# Reading the interface of a minibinder for an AraC-type domain

Our target is an AraC-type arabinose-binding/dimerisation domain-containing protein from Pseudomonadota, possibly a single domain of it.

Here is its sequence: MTEHEFRKLLAEQGFDEPLLIERAASARLDNHVHPFEALALILTGDITISTEQGDTTYHPGETFHLQPNELHREAFGPQGVSYLAGRKYE

And here is our starting design, an 87-residue minibinder: SRLERLKEKYGEDKGLNLEAIIEYIEYIFLLVKRNGGSLADKRAEIAAGVAALKKFYSLENLEIAAQTLAKETKDPLMPLFEEALRQ

Predicted starting complex, target first:
Amino acid sequence: MTEHEFRKLLAEQGFDEPLLIERAASARLDNHVHPFEALALILTGDITISTEQGDTTYHPGETFHLQPNELHREAFGPQGVSYLAGRKYE
Amino acid sequence: SRLERLKEKYGEDKGLNLEAIIEYIEYIFLLVKRNGGSLADKRAEIAAGVAALKKFYSLENLEIAAQTLAKETKDPLMPLFEEALRQ
């Protein structure tokens, strides 16, 4: 998915304008929740999202989607990660 | 930024986690204000938010996050949140 297509998808589905997030190489964010629905497009590097359903690694052009209050943790690849993050509050 | 200060004080991973907690607290306040109601209604809603946070986060991290936000905010809901956290 291109960035242009992704921004259109976010607007159509009622997400806020996306934020650019950059994360350091090999850092992690331990188990946490967000009150918002998240939809993100990977731009560079990679990120592994771990939930109760398992682990999935996302690469540039791929998207991940998290529900409100979904417990997850994040691990950032050896080159870090950058992604566009859309948030939708109820 | 608050996130940069938290990372500097607590490290990258814990700093990110504390920021996530603070953002959740700020969202609880937005919901309470959106819903309106009496002072009793607001206290009950905040208590429910605190209970939800306690399911996901340690009391230690919730206290650090609450102290951090309390130093930065003038929100009148902040004292109610701190009270509920002590229960």

The site combines strands and loops. It takes in much of the target's stretch from R23 to P35, along with N69, L71, F76 and the end of the chain around Y89.

All structures and binding effects here are computed, so however plausible they seem, they remain predictions. Each variant is made from the current lead, and its change is carried forward only if it ranks higher.

## 1. D13E

We begin with D13E, in the binder's second helix, and it ranks lower than the start. The aspartate lies against target R28 and forms a salt bridge with it. Glutamate keeps the charge and adds a methylene, yet this variant cannot be placed with confidence, so the cause stays open.

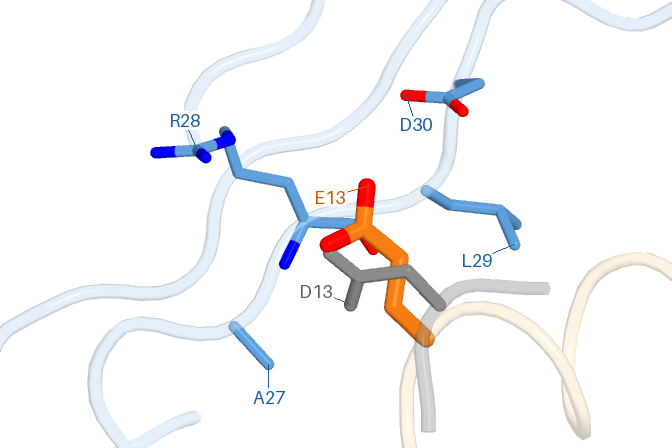
D13E near target A27, R28, L29 and D30, with the old side chain gray, the new one orange and target residues blue. Throughout, dashed lines are the polar contacts of just the one model drawn; a bond that most other predictions lack is treated as absent in the text.

## 2. L30R

L30R, in the same helix, is predicted to bind far better and becomes the current lead. The leucine has no steady partner, and the arginine only grazes target Y89. Elsewhere, binder E12 meets target A27, binder N17 hydrogen-bonds to the backbone of target D30, and binder D13 approaches that aspartate's like charge. The gain may reflect a shift in how the helix sits, since the arginine's own contact hardly explains it.

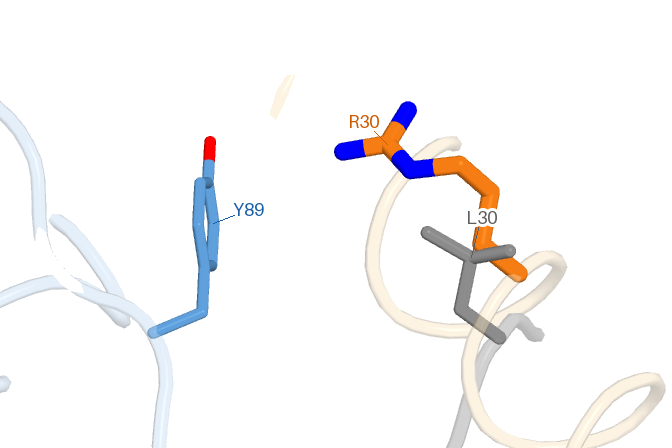
L30R beside target Y89.

## 3. D13E

With R30 in place, we return to D13E, and predicted affinity decreases sharply. Here the aspartate touches target R28, L29 and D30, hydrogen-bonding to the D30 backbone. Glutamate keeps only the R28 contact. Binder E12 also leaves target A27, and binder Y57 stops packing against target V33. A new salt bridge from binder R34 to target E90 apparently cannot compensate.

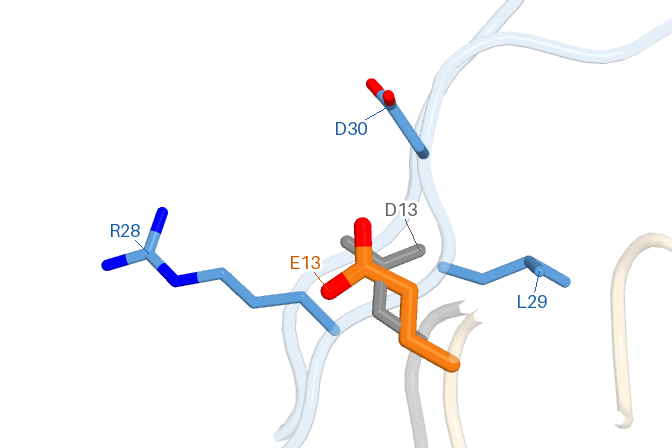
D13E with target R28, L29 and D30.

## 4. F56R

Over in the third helix, F56R ranks far lower. The phenylalanine rests against target V33, while the arginine variant has no reliable placement. A charged group is probably a poor partner for that nonpolar valine.

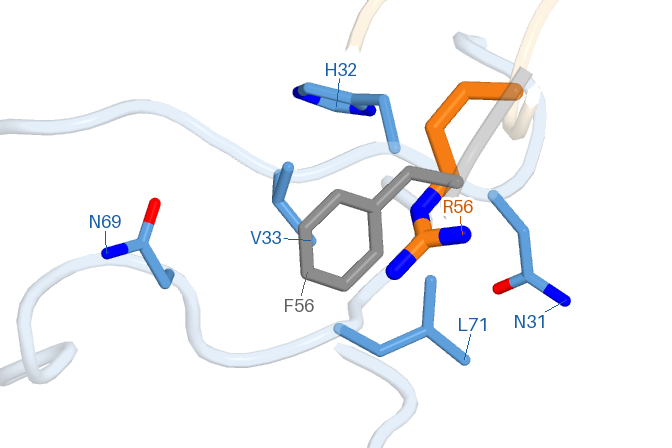
F56R among target N31, H32, V33, N69 and L71.

## 5. A52H

One helical turn away comes A52H, and the modelled interface improves. Alanine makes no lasting contact, whereas histidine reaches target N69 with a hydrogen bond, a likely source of the gain. Meanwhile, binder D13 moves its backbone hydrogen bond from target D30 to R28, escaping the like charge. Binder A20 gains contact with target H32, though binder Y57 loses its packing against target V33. The current lead now carries L30R/A52H.

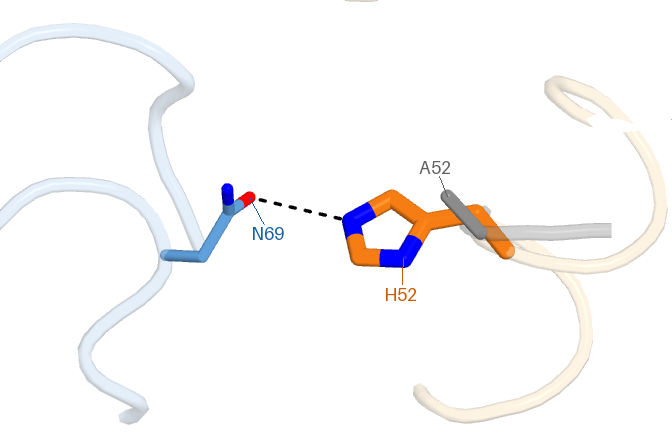
A52H beside target N69.

## 6. E23K

E23K reverses a charge in the second helix and is predicted to bind much more weakly. The glutamate only brushes target R87, but lysine puts a positive charge beside that arginine. Repulsion is the natural reading: even a marginal contact can restrict which charge fits.

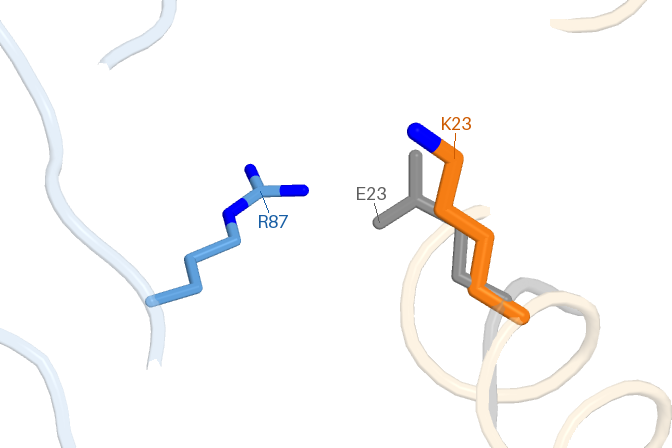
E23K beside target R87.

## 7. Y24L

With Y24L, also in the second helix, the modelled interface deteriorates badly. Consider what the tyrosine does: it lies across target V33, H34 and P35 and hydrogen-bonds to N69. Leucine has neither the broad ring nor the hydroxyl, which may be why no dependable bound arrangement emerges.

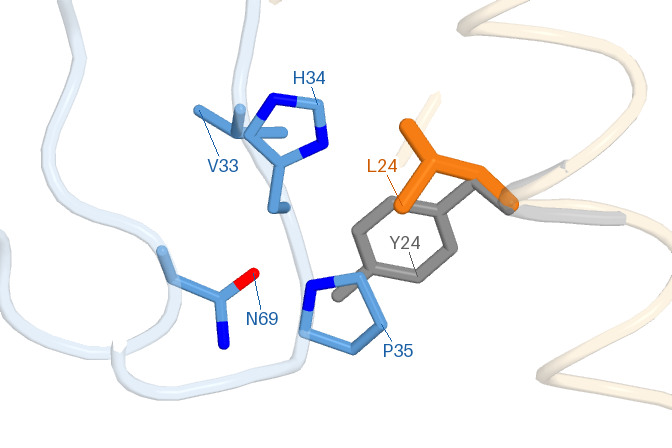
Y24L laid onto the earlier design's pose, with target V33, H34, P35 and N69.

## 8. F56R

F56R comes up again, now alongside H52, and ranks far below the current lead. As before, the ring that meets target V33 is removed and the binder's position becomes uncertain. The histidine's hydrogen bond evidently offers no rescue.

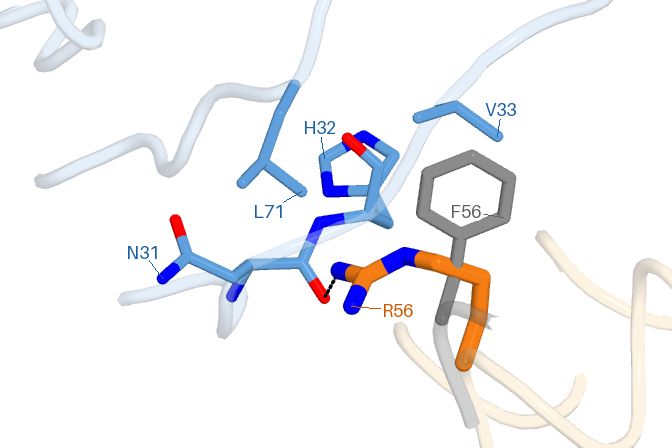
F56R near target N31, H32, V33 and L71.

## 9. Y57L

Next door, in a binder loop, Y57L is predicted to bind far worse. Tyrosine sits against target H32 and hydrogen-bonds to the V33 backbone; leucine keeps the packing but loses the bond. Binder N17 also loses a hydrogen bond to the target's N31 backbone, and binder A20 parts from target H32. These losses seem to outweigh a new contact between binder F56 and target L71.

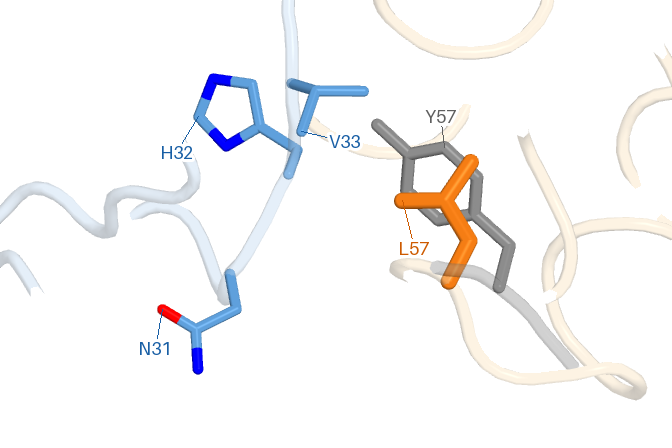
Y57L with target N31, H32 and V33.

## 10. Y24I

For Y24I, predicted affinity decreases steeply. The tyrosine's hold on target V33, H34, P35 and N69 gives way to a complex that cannot be modelled confidently. Taken with leucine, this suggests that hydrophobicity alone is insufficient here.

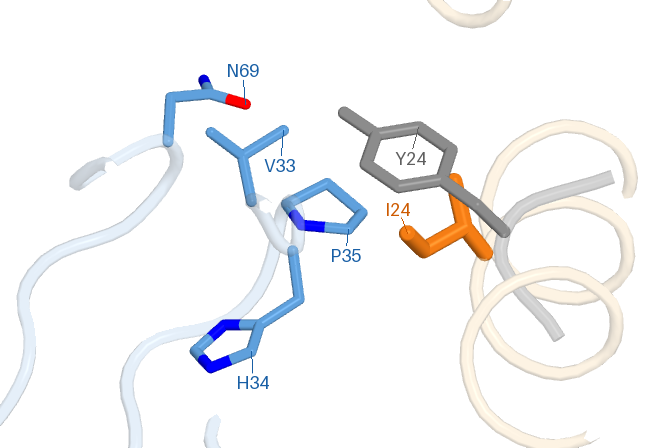
Y24I among target V33, H34, P35 and N69.

## 11. Y27L

A turn further along that helix, Y27L ranks much lower. This tyrosine touches target P35 and Y89, and aromatic rings generally pair well with both proline and tyrosine. Leucine may be too small to span them, though the variant's placement is too uncertain to tell.

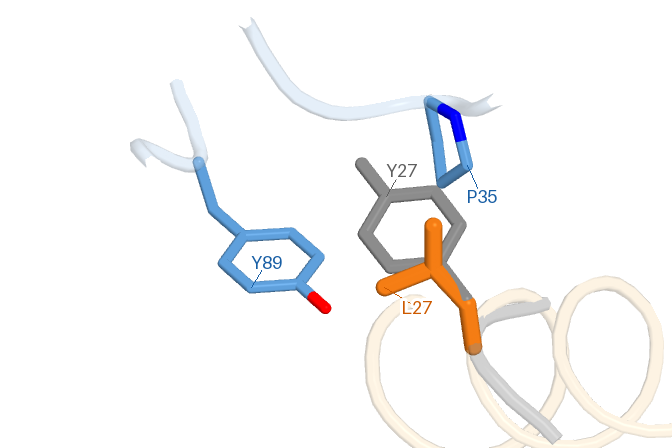
Y27L laid onto the earlier design's pose, with target P35 and Y89.

## 12. F56M

F56M keeps the side chain nonpolar, and is predicted to bind far more weakly. With flexible methionine replacing the ring against target V33, the binder finds no convincing position. So arginine's charge is probably only part of the story, and shape seems to matter too.

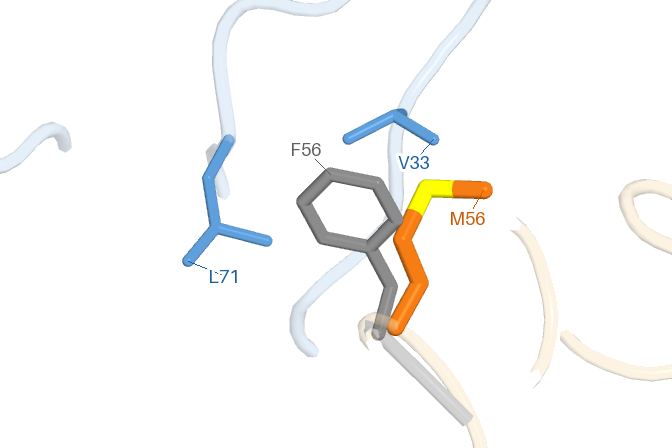
F56M laid onto the earlier design's pose, with target V33 and L71.

## 13. Y57H

Y57H exchanges one ring for another and is predicted to bind worse. Histidine still meets target H32, and binder F56 picks up target L71, but the hydrogen bond to the target's V33 backbone is gone. The setback is milder than with leucine, perhaps because a flat ring better preserves the neighbouring contacts.

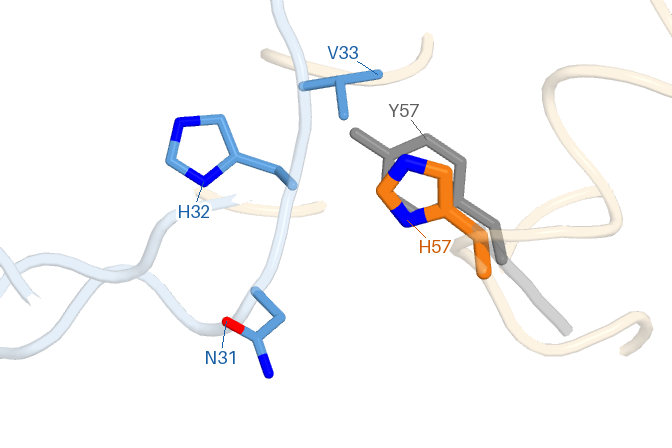
Y57H with target N31, H32 and V33.

## 14. D13E

On the L30R/A52H background, D13E ranks about level, so the current lead keeps aspartate. Both residues touch target R28, but glutamate trades a hydrogen bond to its backbone for a salt bridge, while nearing the like charge of target D30. Binder E23 gains a salt bridge with target R87, and binder K7 approaches the positive target R23. Gains and penalties plausibly cancel. Notice how much this change depends on its background.

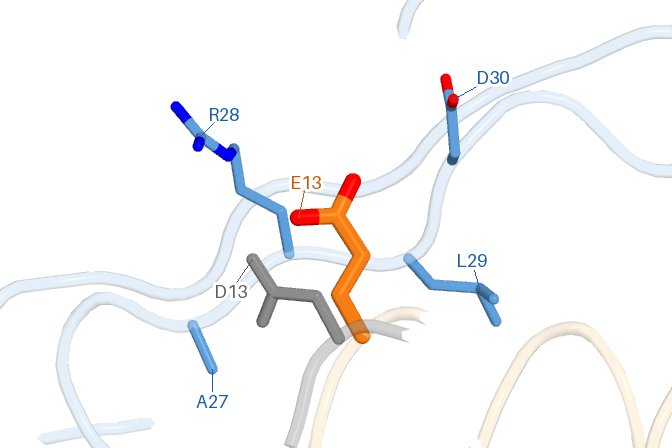
D13E near target A27, R28, L29 and D30.

## 15. Y57R

The modelled interface deteriorates severely with Y57R, and no trustworthy placement remains. Arginine can donate hydrogen bonds, but presumably cannot match the geometry with which tyrosine reaches both target H32 and the V33 backbone.

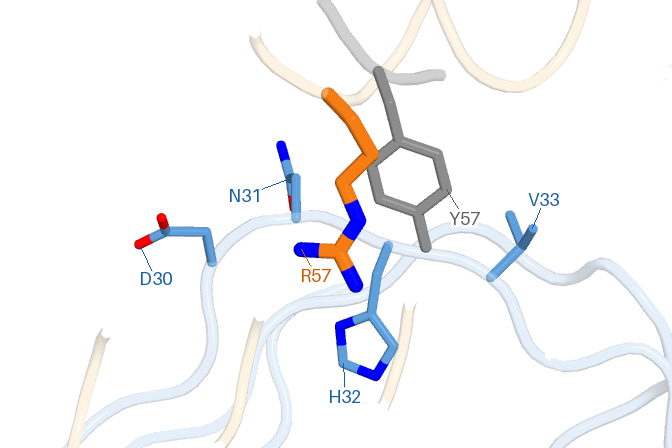
Y57R among target D30, N31, H32 and V33.

## 16. F56Y

F56Y leaves predicted affinity essentially unchanged, and phenylalanine stays. Either ring rests against target V33, and the hydroxyl adds no new contact. Set beside arginine and methionine, this points to a preference for an aromatic ring.

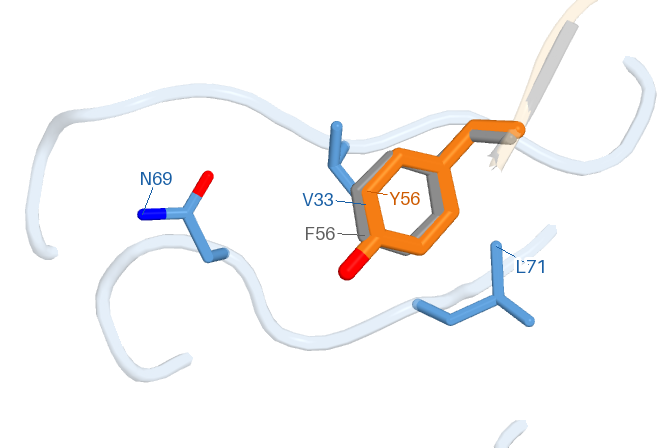
F56Y near target V33, N69 and L71.

## 17. N17R

Back in the second helix, N17R is predicted to bind more tightly, and the change is kept. Asparagine touches target L29 and hydrogen-bonds to the backbones of D30 and N31. Arginine retains the L29 contact and the N31 bond, but packs against D30 instead of bonding to it, while binder A20 loses target H32. A longer, positive side chain beside the acidic D30 may explain the gain, although no salt bridge appears.

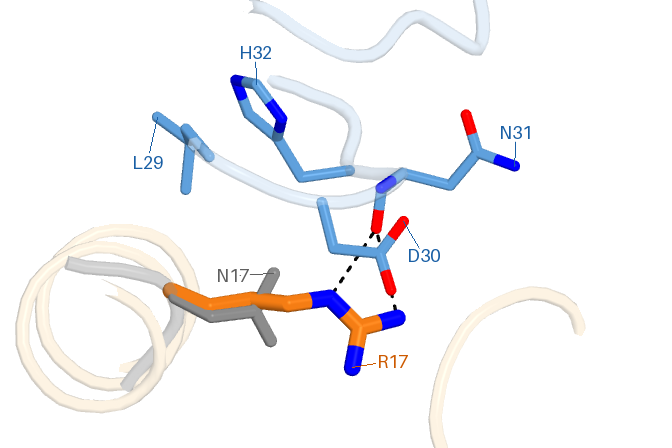
N17R with target L29, D30, N31 and H32.

## What this target wants from a binder

The best design overall is L30R/A52H/N17R, which ranks far above the start and has a confidently predicted interface.

Here is its sequence: SRLERLKEKYGEDKGLRLEAIIEYIEYIFRLVKRNGGSLADKRAEIAAGVAHLKKFYSLENLEIAAQTLAKETKDPLMPLFEEALRQ

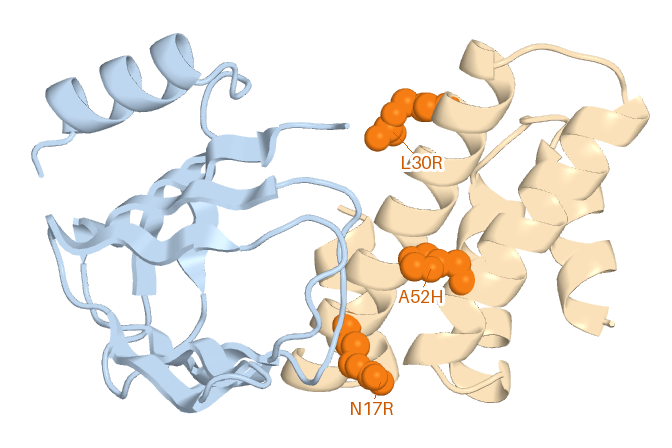
The whole final complex, with the target pale blue, the binder pale orange and the side chains changed by L30R/A52H/N17R as orange spheres.

So what should we take away? The predictions favor aromatic side chains around the target's H32 to P35 loop. That means tyrosine at binder positions 24 and 57, where packing comes with a hydrogen bond, tyrosine at 27, and either phenylalanine or tyrosine at 56.

Around that core, they favor histidine at binder position 52 to reach target N69, and arginine at 17 along target L29 to N31. Arginine is also preferred at binder position 30, for reasons the contacts leave unclear. Aspartate is the safer choice at binder position 13, beside target R28. Binder L16 rests against target R23 and F76, though no variant tests it.

Finally, the predictions argue against replacing the core rings with aliphatic or charged side chains, giving up the hydrogen bond from binder Y57 to the target's backbone, or putting a positive charge at binder position 23, opposite target R87.